# Substitutions in a minibinder for a Sulfolobus Brix domain protein

The target is a Brix domain-containing protein from an unclassified Sulfolobus.

Target sequence: MHIRPINVIITSSRDANIRVRNFLNTLEIVIPDSLKINRGRRDLKEIFALALSLHSPYLLLISTLKGNPYKMILYDLVMLSPKYIFKIRGISLPSDFGITLNEIERGSICILYNTCAFVKDFILDLGYPILSESKNNCKILSFFKQVDSNLCEVTFMDKNNNKFLRISLELWH

Starting minibinder: MKIRRHSRFLTVDYKGKTHYLLALIFISDDGTVTVVFYDPSGNSETRTIPYSEIESLNDVINRLRDAIRELLER

Backbone model:
């Protein structure tokens, strides 16, 4: 018996520029069992159908405003509705830390701490581990820090503690 | 008592066939995790395990392979 897990399809709004595409490429590295798909000309119904045909229960959509990442929306494809909506207050990509994507070793993702209560179910649905214990074989370290009542700063580091991705997420009303 | 629902689609290769299942995962504040596996016909198998025993929602699925087998053997 072999179980093939695809859990999250990652895509963007139609007008993704190179920075948004690099953001999606980095998200594909740090989100377990994820697959990035270019949006192309597909409308929302067409991209839902594609994600369902790939047997993904979730679609992570990065919307843009004036070329910048604006919202992060996780769609529940069982219910065909948004489950989590966050405003992206800012990002730092690997290039902003002087790191190229091929320098980042893919592998086990560990959560070293999470003080951000409002993202706990979100990261479970994304496939992150429930246990936050450090393990020796973690390739990617993640940190979820609540910095205000509705603002979470998410940081990813490689196994050598070099930061390569930062995302500021705000509860969206 | 709060119960939080999570979901997974499963693609399962079993005895030379590919099967598509839905897993609904319910996490209760009482420290239990209940998983219901559904096939396309609406048949189901249910299991409950302690929350303290799992490392992730994908780990829960892998620990419950007997439920998946029972569903596919129908």
């Amino acid at each position: 018996m072999h179980i093939r897990p695809i859990n999250v399809i990652i895509t963007s709004s139609r007008d993704a520029n190179i920075r948004v595409r690099n953001f999606l490429n980095t998200l594909e590295i740090v989100i377990p069992d994820s697959l990035k798909i270019n949006r192309g000309r597909r409308d929302l119904k067409e991209i839902f159908a594609l994600a369902l045909s790939l047997h993904s229960p979730y679609l992570l959509l990065i919307s843009t405003l004036k070329g910048n990442p604006y919202k992060m929306i996780l769609y529940d494809l069982v219910m065909l509705s948004p489950k989590y909506i966050f405003k992206i207050r800012g990002i730092s990509l690997p290039s902003d830390f002087g790191i190229t994507l091929n320098e980042i070793e893919r592998g086990s993702i560990c959560i070293l701490y999470n003080t951000c209560a409002f993202v706990k179910d979100f990261i479970l649905d994304l496939g992150y581990p429930i246990l936050s214990e450090s393990k020796n074989n973690c390739k990617i370290l993640s940190f979820f820090k609540q910095v205000d009542s509705n603002l979470c700063e998410v940081t990813f580091m490689d196994k050598n503690n070099n930061k390569f991705l930062r995302i500021s997420l705000e509860l969206w009303h | 008592m709060k119960i939080r629902r999570h979901s997974r689609f499963l693609t399962v290769d079993y005895k030379g066939k590919t099967h598509y299942l839905l897993a609904l995962i319910f996490i209760s504040d009482d420290g239990t995790v209940t998983v219901v596996f559904y096939d396309p016909s609406g048949n189901s198998e249910t299991r409950t395990i302690p929350y303290s025993e799992i490392e992730s929602l994908n780990d829960v699925i892998n620990r419950l392979r007997d439920a998946i087998r029972e569903l596919l053997e129908r």

All structures and effects on binding described here are computed predictions, not measurements.

## Design 1: S7K

The binder's S7, in its first strand, makes a backbone hydrogen bond to target Y58. Lysine here is expected to reduce affinity, and the variant cannot be placed on the target with confidence. A long, charged side chain may fit poorly beside the ring of Y58. The starting design remains the running best.

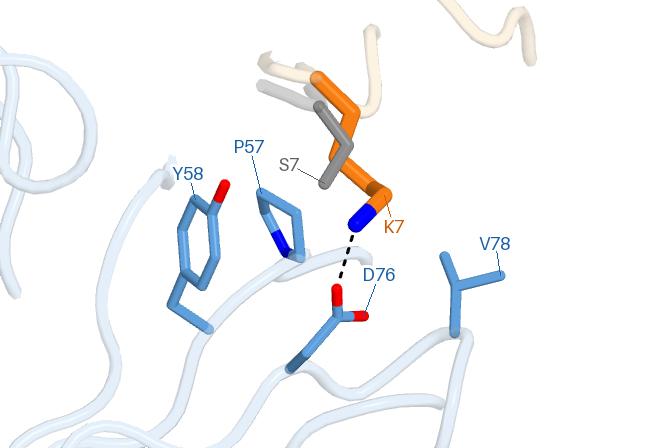
S7K near target P57, Y58, D76 and V78, with the old side chain in gray, the new one in orange and the target's residues in blue. The close-ups each come from a single predicted structure, whose polar contacts are dashed; the discussion ignores those that don't recur across predictions.

## Design 2: R8V/I61L/I68G

Binder R8 lies against target N7 and hydrogen-bonds to it and to the backbone of L124 and D125. In the binder's helix, I61 grazes target I3 and I68 rests on M1. Together the substitutions are expected to reduce affinity, and they are dropped. No reliable complex emerges. Valine cannot make arginine's side-chain hydrogen bonds, and glycine removes packing and may loosen the helix, but their effects cannot be separated.

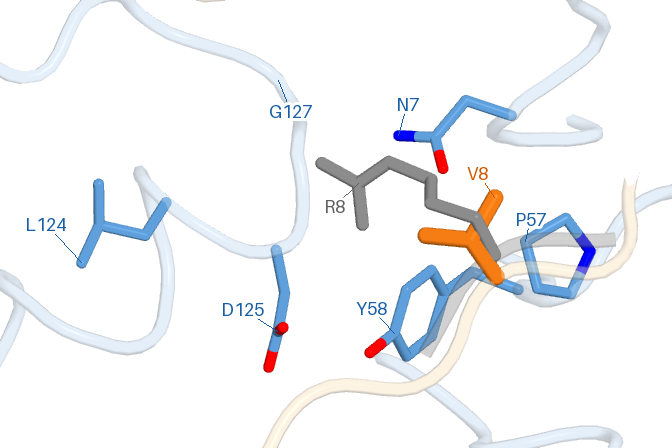
R8V, laid onto the earlier design's pose, near target N7, L124 and D125.

## Design 3: L57G

The binder's helical L57 sits against target L124. With glycine, affinity is expected to fall, so leucine stays. The binding mode becomes uncertain, plausibly because glycine both removes a hydrophobic contact and makes the backbone more flexible.

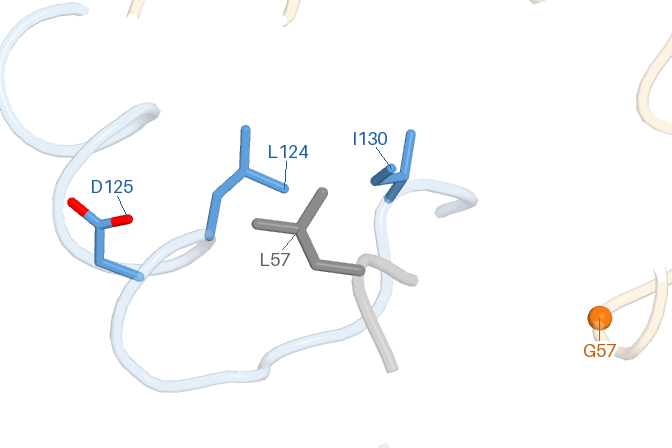
L57G, laid onto the earlier design's pose, near target L124, D125 and I130.

## Design 4: H6K

Binder H6 nestles against D121, L124 and D125 on a target helix and hydrogen-bonds to D125. Lysine is expected to reduce affinity and is not kept. The prediction settles on no dependable pose. Although a positive charge looks suitable beside aspartates, the shape and hydrogen-bonding geometry of the histidine ring may matter more.

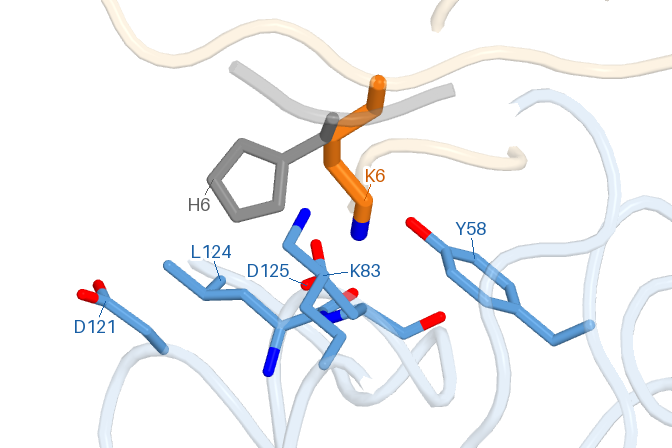
H6K near target D121, L124 and D125.

## Design 5: S7Y

Binder S7 holds target Y58 through a backbone hydrogen bond. Tyrosine is expected to enhance affinity, and this design becomes the running best. The backbone bond survives, and the ring now lies against target Y58, D76 and V78, although binder R5 loses its salt bridge to D76. A broad aromatic side chain probably covers surface that serine is too small to reach and that flexible lysine suits poorly.

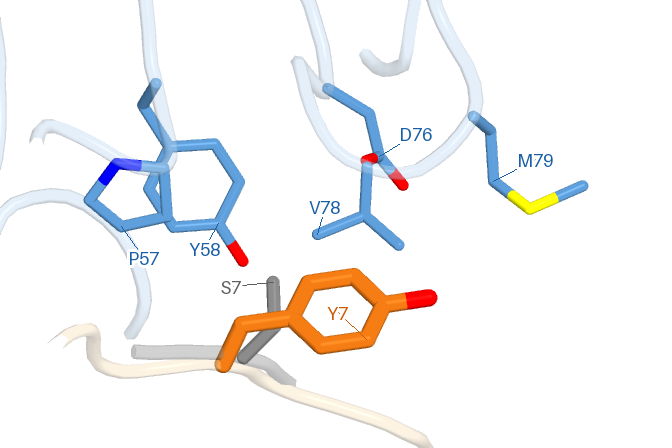
S7Y near target Y58, D76 and V78.

## Design 6: D13E/L57I/I68E

Binder D13 pairs backbones with target H2 and forms a salt bridge with target R4, while binder L57 and I68 touch L124 and M1, respectively. The combination is expected to reduce affinity sharply, leaving the running best unchanged. No trustworthy pose is found. A shifted carboxylate, a β-branched residue in the helix and a charge beside methionine could each contribute.

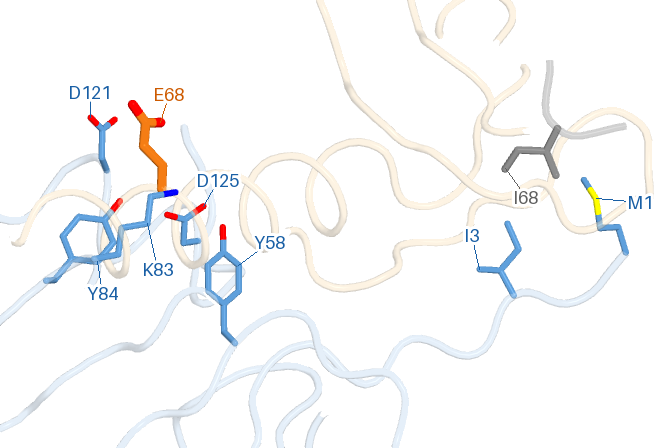
I68E, laid onto the earlier design's pose, with target residues including M1 and I3.

## Design 7: R5Q/Y7L/S56T

Binder R5 makes a backbone hydrogen bond to target K83, and Y7 covers target Y58, D76 and V78. The binder's loop residue S56 only brushes target Y128, P129 and I130. A large reduction in affinity is expected, and none of the substitutions is retained. The complex is too uncertain to interpret. Losing the aromatic ring is a reasonable suspect given design 5, but Y7L is not tested alone.

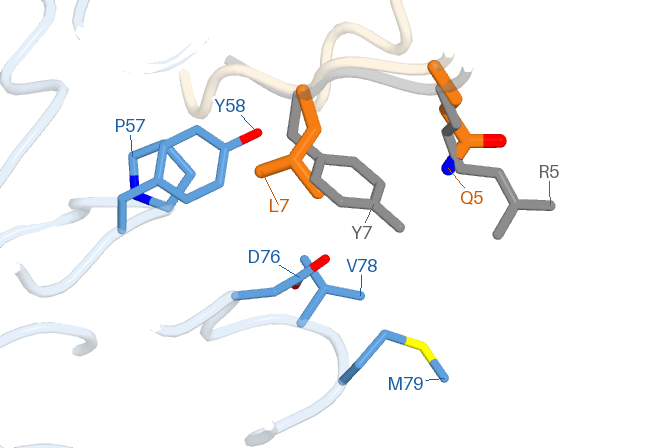
Y7L and R5Q near target P57, Y58, D76, V78 and M79.

## Design 8: F9Y

Binder F9 fits among target L52, H55, S56, P57 and V78. Adding a hydroxyl is expected to reduce affinity, so phenylalanine stays. Tyrosine keeps the other neighbors but loses L52. Binder H6 also leaves target D121, and the hydrogen bonds from binder Y7 to Y58 and from R8 to L124 disappear. The polar tip probably suits the hydrophobic part of this pocket poorly and shifts the strand.

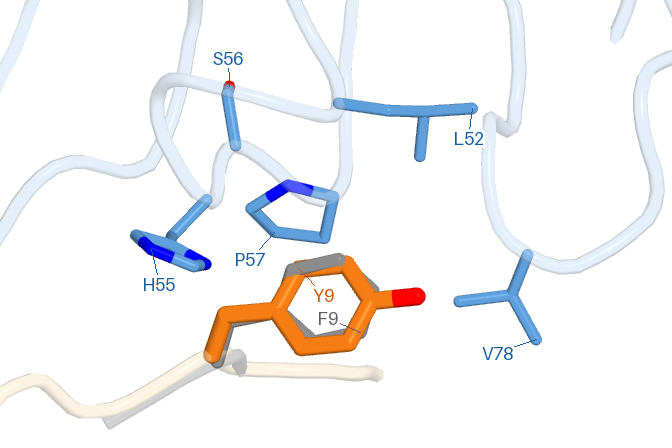
F9Y among target L52, H55, S56, P57 and V78.

## Design 9: R8H

In the running best, binder R8 lies along target N7 and hydrogen-bonds to it and to the backbone of L124. Histidine is expected to reduce affinity greatly and is discarded. The binder no longer has a well-defined placement. Histidine, like the valine in design 2, is probably too short to span these partners.

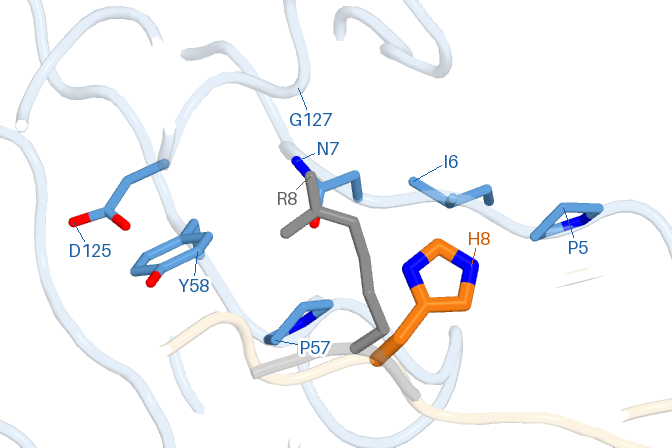
R8H with target residues including N7, P57 and D125.

## Design 10: Y20R/F26D/E55L

In the binder's second strand, Y20 touches target H55 and F26 has no lasting contact with the target. The binder's loop residue E55 pairs backbones with target I130 and forms a salt bridge with K135. This set is expected to enhance affinity, and it becomes the running best.

R20 still touches H55 and D26 makes no persistent contact, while L55 keeps the backbone bond but gives up the salt bridge. Elsewhere, binder F9 gains a backbone hydrogen bond with target I6, and binder L10 and N58 meet target P5. The binder may sit more snugly, but no single substitution can be credited.

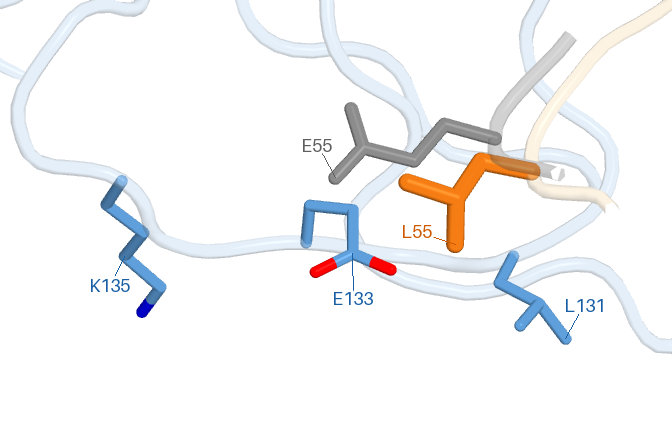
E55L near target L131, E133 and K135.

## Design 11: F9Y/D13E/N62D

Binder F9 occupies the pocket by target L52 and pairs backbones with I6. Binder D13 bonds to target H2 and R4, whereas the helical N62 has no regular partner on the target. Affinity is expected to drop steeply, and the running best stands. No convincing pose is available to show why, though F9Y is already unfavorable alone in design 8.

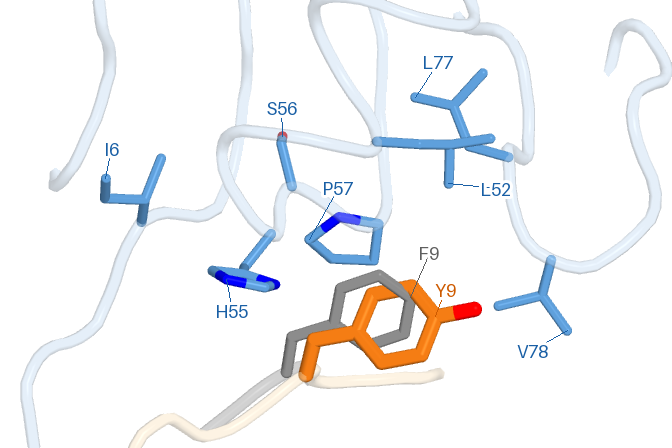
F9Y with target residues including I6, L52, H55 and V78.

## Design 12: D13E

Binder D13 has its backbone bond to target H2 and its salt bridge to target R4. Lengthening it to glutamate is expected to reduce affinity, so aspartate is retained. E13 keeps the backbone bond and leans on H2, but the salt bridge is gone. Binder F9 loses its bond to target I6, and binder L10 and T11 part from target P5 and R4. The extra methylene likely misplaces the charge, so a conservative substitution can still disturb a strand pairing.

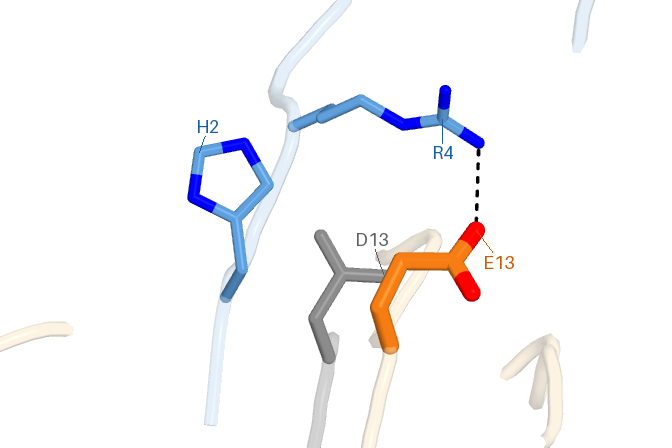
D13E beside target H2 and R4.

## Design 13: N62D

The binder's N62 makes no consistent contact with the target. Aspartate is expected to reduce affinity and is not carried forward. D62 makes none either. Binder R8 gains a hydrogen bond to the backbone of target D125, but binder Y7 loses its packing on Y58, F9 its bond to I6, and L10 its contact with P5. The effect seems indirect, and the contacts do not reveal its cause.

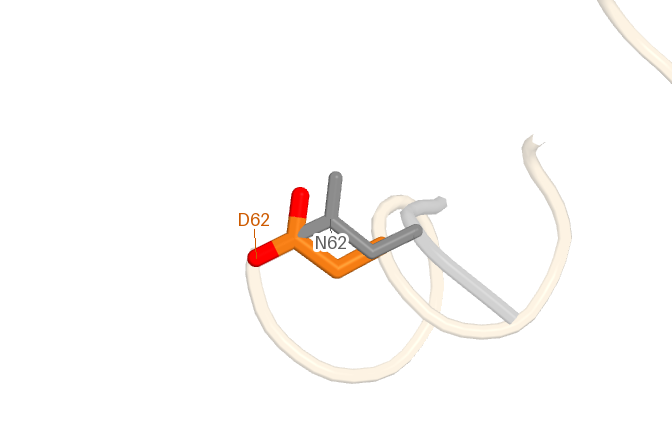
N62D, with no target residue close enough to be drawn.

## Design 14: F9Y

Binder F9, which touches target L52, H55, S56, P57 and V78, is now replaced alone in the background of design 10. The substitution is expected to reduce affinity substantially and is set aside. Tyrosine again loses L52. Binder R20 gains a hydrogen bond to target H55, but binder L10 and N58 leave P5 and R65 leaves I3. The repeated loss of L52 suggests that the pocket has little tolerance for a hydroxyl.

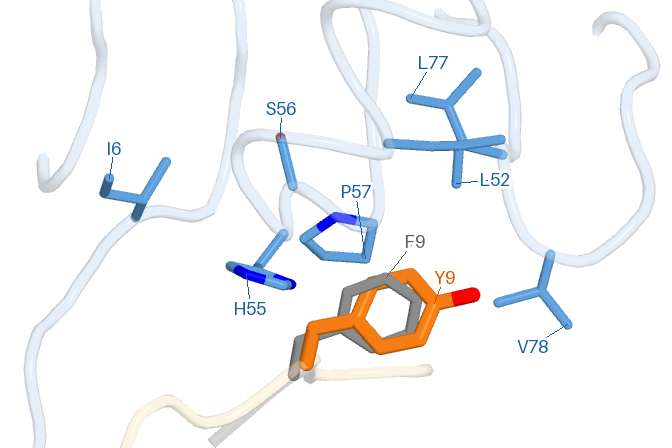
F9Y with target residues including L52, H55, P57 and V78.

## Design 15: V60A

Binder V60 lies in the helix, without sustained contact with the target. Alanine is expected to enhance affinity, making this the running best. A60 has no such contact either. Binder R20 gains a hydrogen bond to target H55, and binder R4 approaches the like-charged target K120. Both features also turn up in unfavorable designs, so they do not explain the gain. Alanine's preference for helices, or altered packing within the binder, may be responsible.

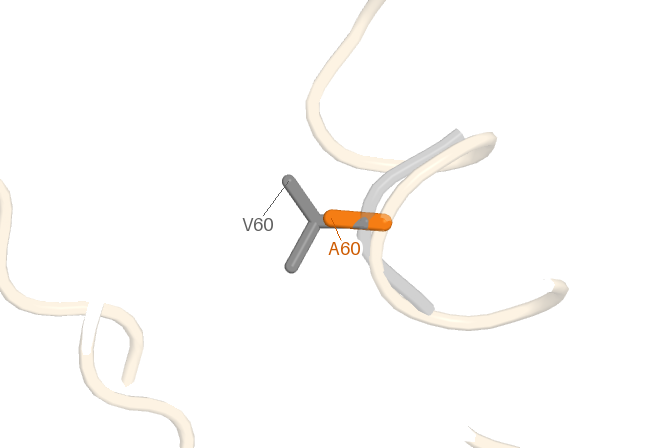
V60A, with no target residue close enough to be drawn.

## Design 16: F9Y/N62D/R69E

Binder F9 fills its pocket by target L52, N62 now just reaches target I3, and R69 lies against target M1. These substitutions are expected to reduce affinity markedly, and the running best is unchanged. Y9 loses L52 once more, and neither D62 nor E69 holds on to the target. Binder S56 gains contact with target P129, while binder Y7 and T11 lose their packing on target Y58 and R4. F9Y and N62D are each unfavorable alone, so the effect of R69E remains unknown.

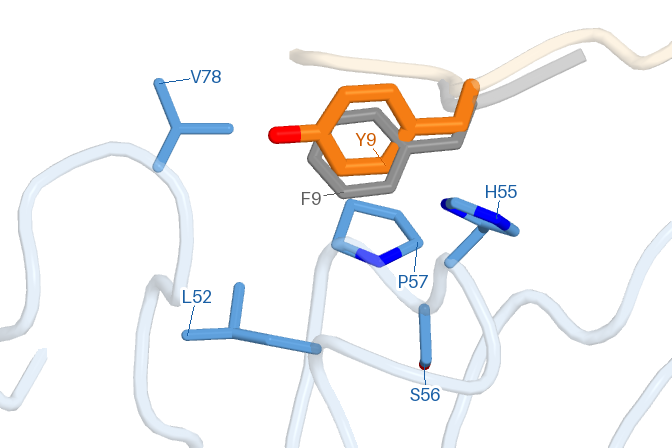
F9Y among target L52, H55, S56, P57 and V78.

## Design 17: D13E

In the background that includes V60A, binder D13 still pairs with the backbone of target H2 and forms a salt bridge with target R4. Glutamate is expected to reduce affinity by a wide margin and is not adopted. E13 rests on H2 but loses both bonds, and binder Y7 and T11 no longer pack against target Y58 and R4. As in design 12, side-chain length appears to matter even when charge is preserved.

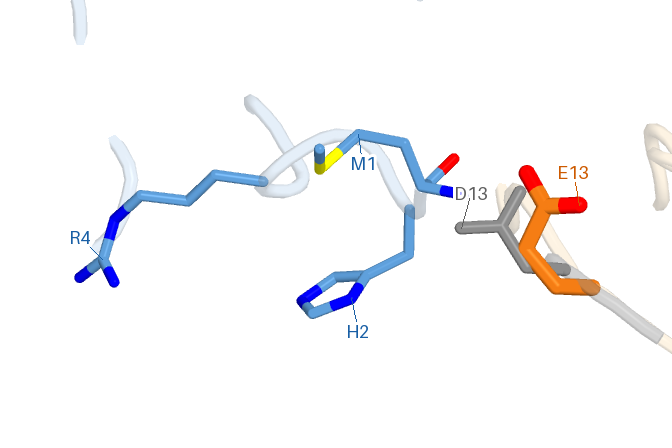
D13E near target M1, H2 and R4.

## What the predictions favor

The best design overall is design 15, which carries S7Y/Y20R/F26D/E55L/V60A. Its interface is predicted with confidence, and it is expected to have much higher affinity than the starting design.

Final sequence: MKIRRHYRFLTVDYKGKTHRLLALIDISDDGTVTVVFYDPSGNSETRTIPYSEILSLNDAINRLRDAIRELLER

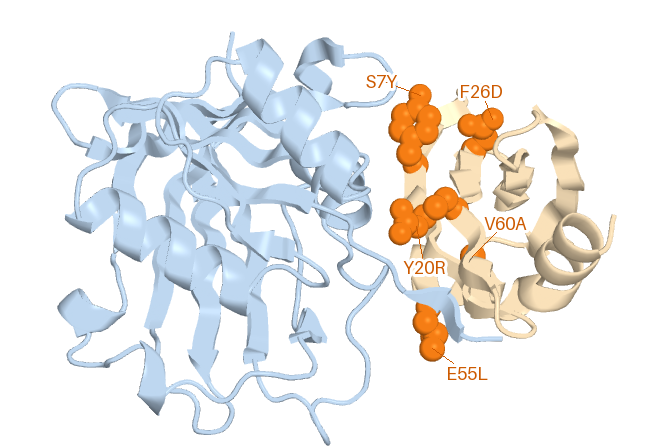
The whole final complex, with the target in pale blue, the binder in pale orange and the side chains that differ from the start as orange spheres.

The binder's first strand carries most of the modelled interface, with T11 and D13 pairing backbones with target R4 and H2. Along this strand, the predictions favor histidine at 6 against target D121, L124 and D125, and tyrosine at 7 over P57, Y58, D76 and V78. They favor arginine's reach at 8 for target N7 and the L124 backbone, phenylalanine at 9 for the L52 pocket, and the short carboxylate of aspartate at 13 for target R4.

The binder's helix adds L57 against target L124, and R65, I68 and R69 around target M1, while loop residues Y51, I54 and L55 engage target I130. Of these positions, only 57 is tested alone, and its hydrophobic side chain appears worth keeping. Away from direct contact, alanine is favored at 60, whereas R20, D26 and L55 are supported only as a set.

The predictions argue against lysine at binder positions 6 or 7, a shorter side chain at 8, a hydroxyl on the ring at 9, glutamate at 13, glycine at 57 and aspartate at 62.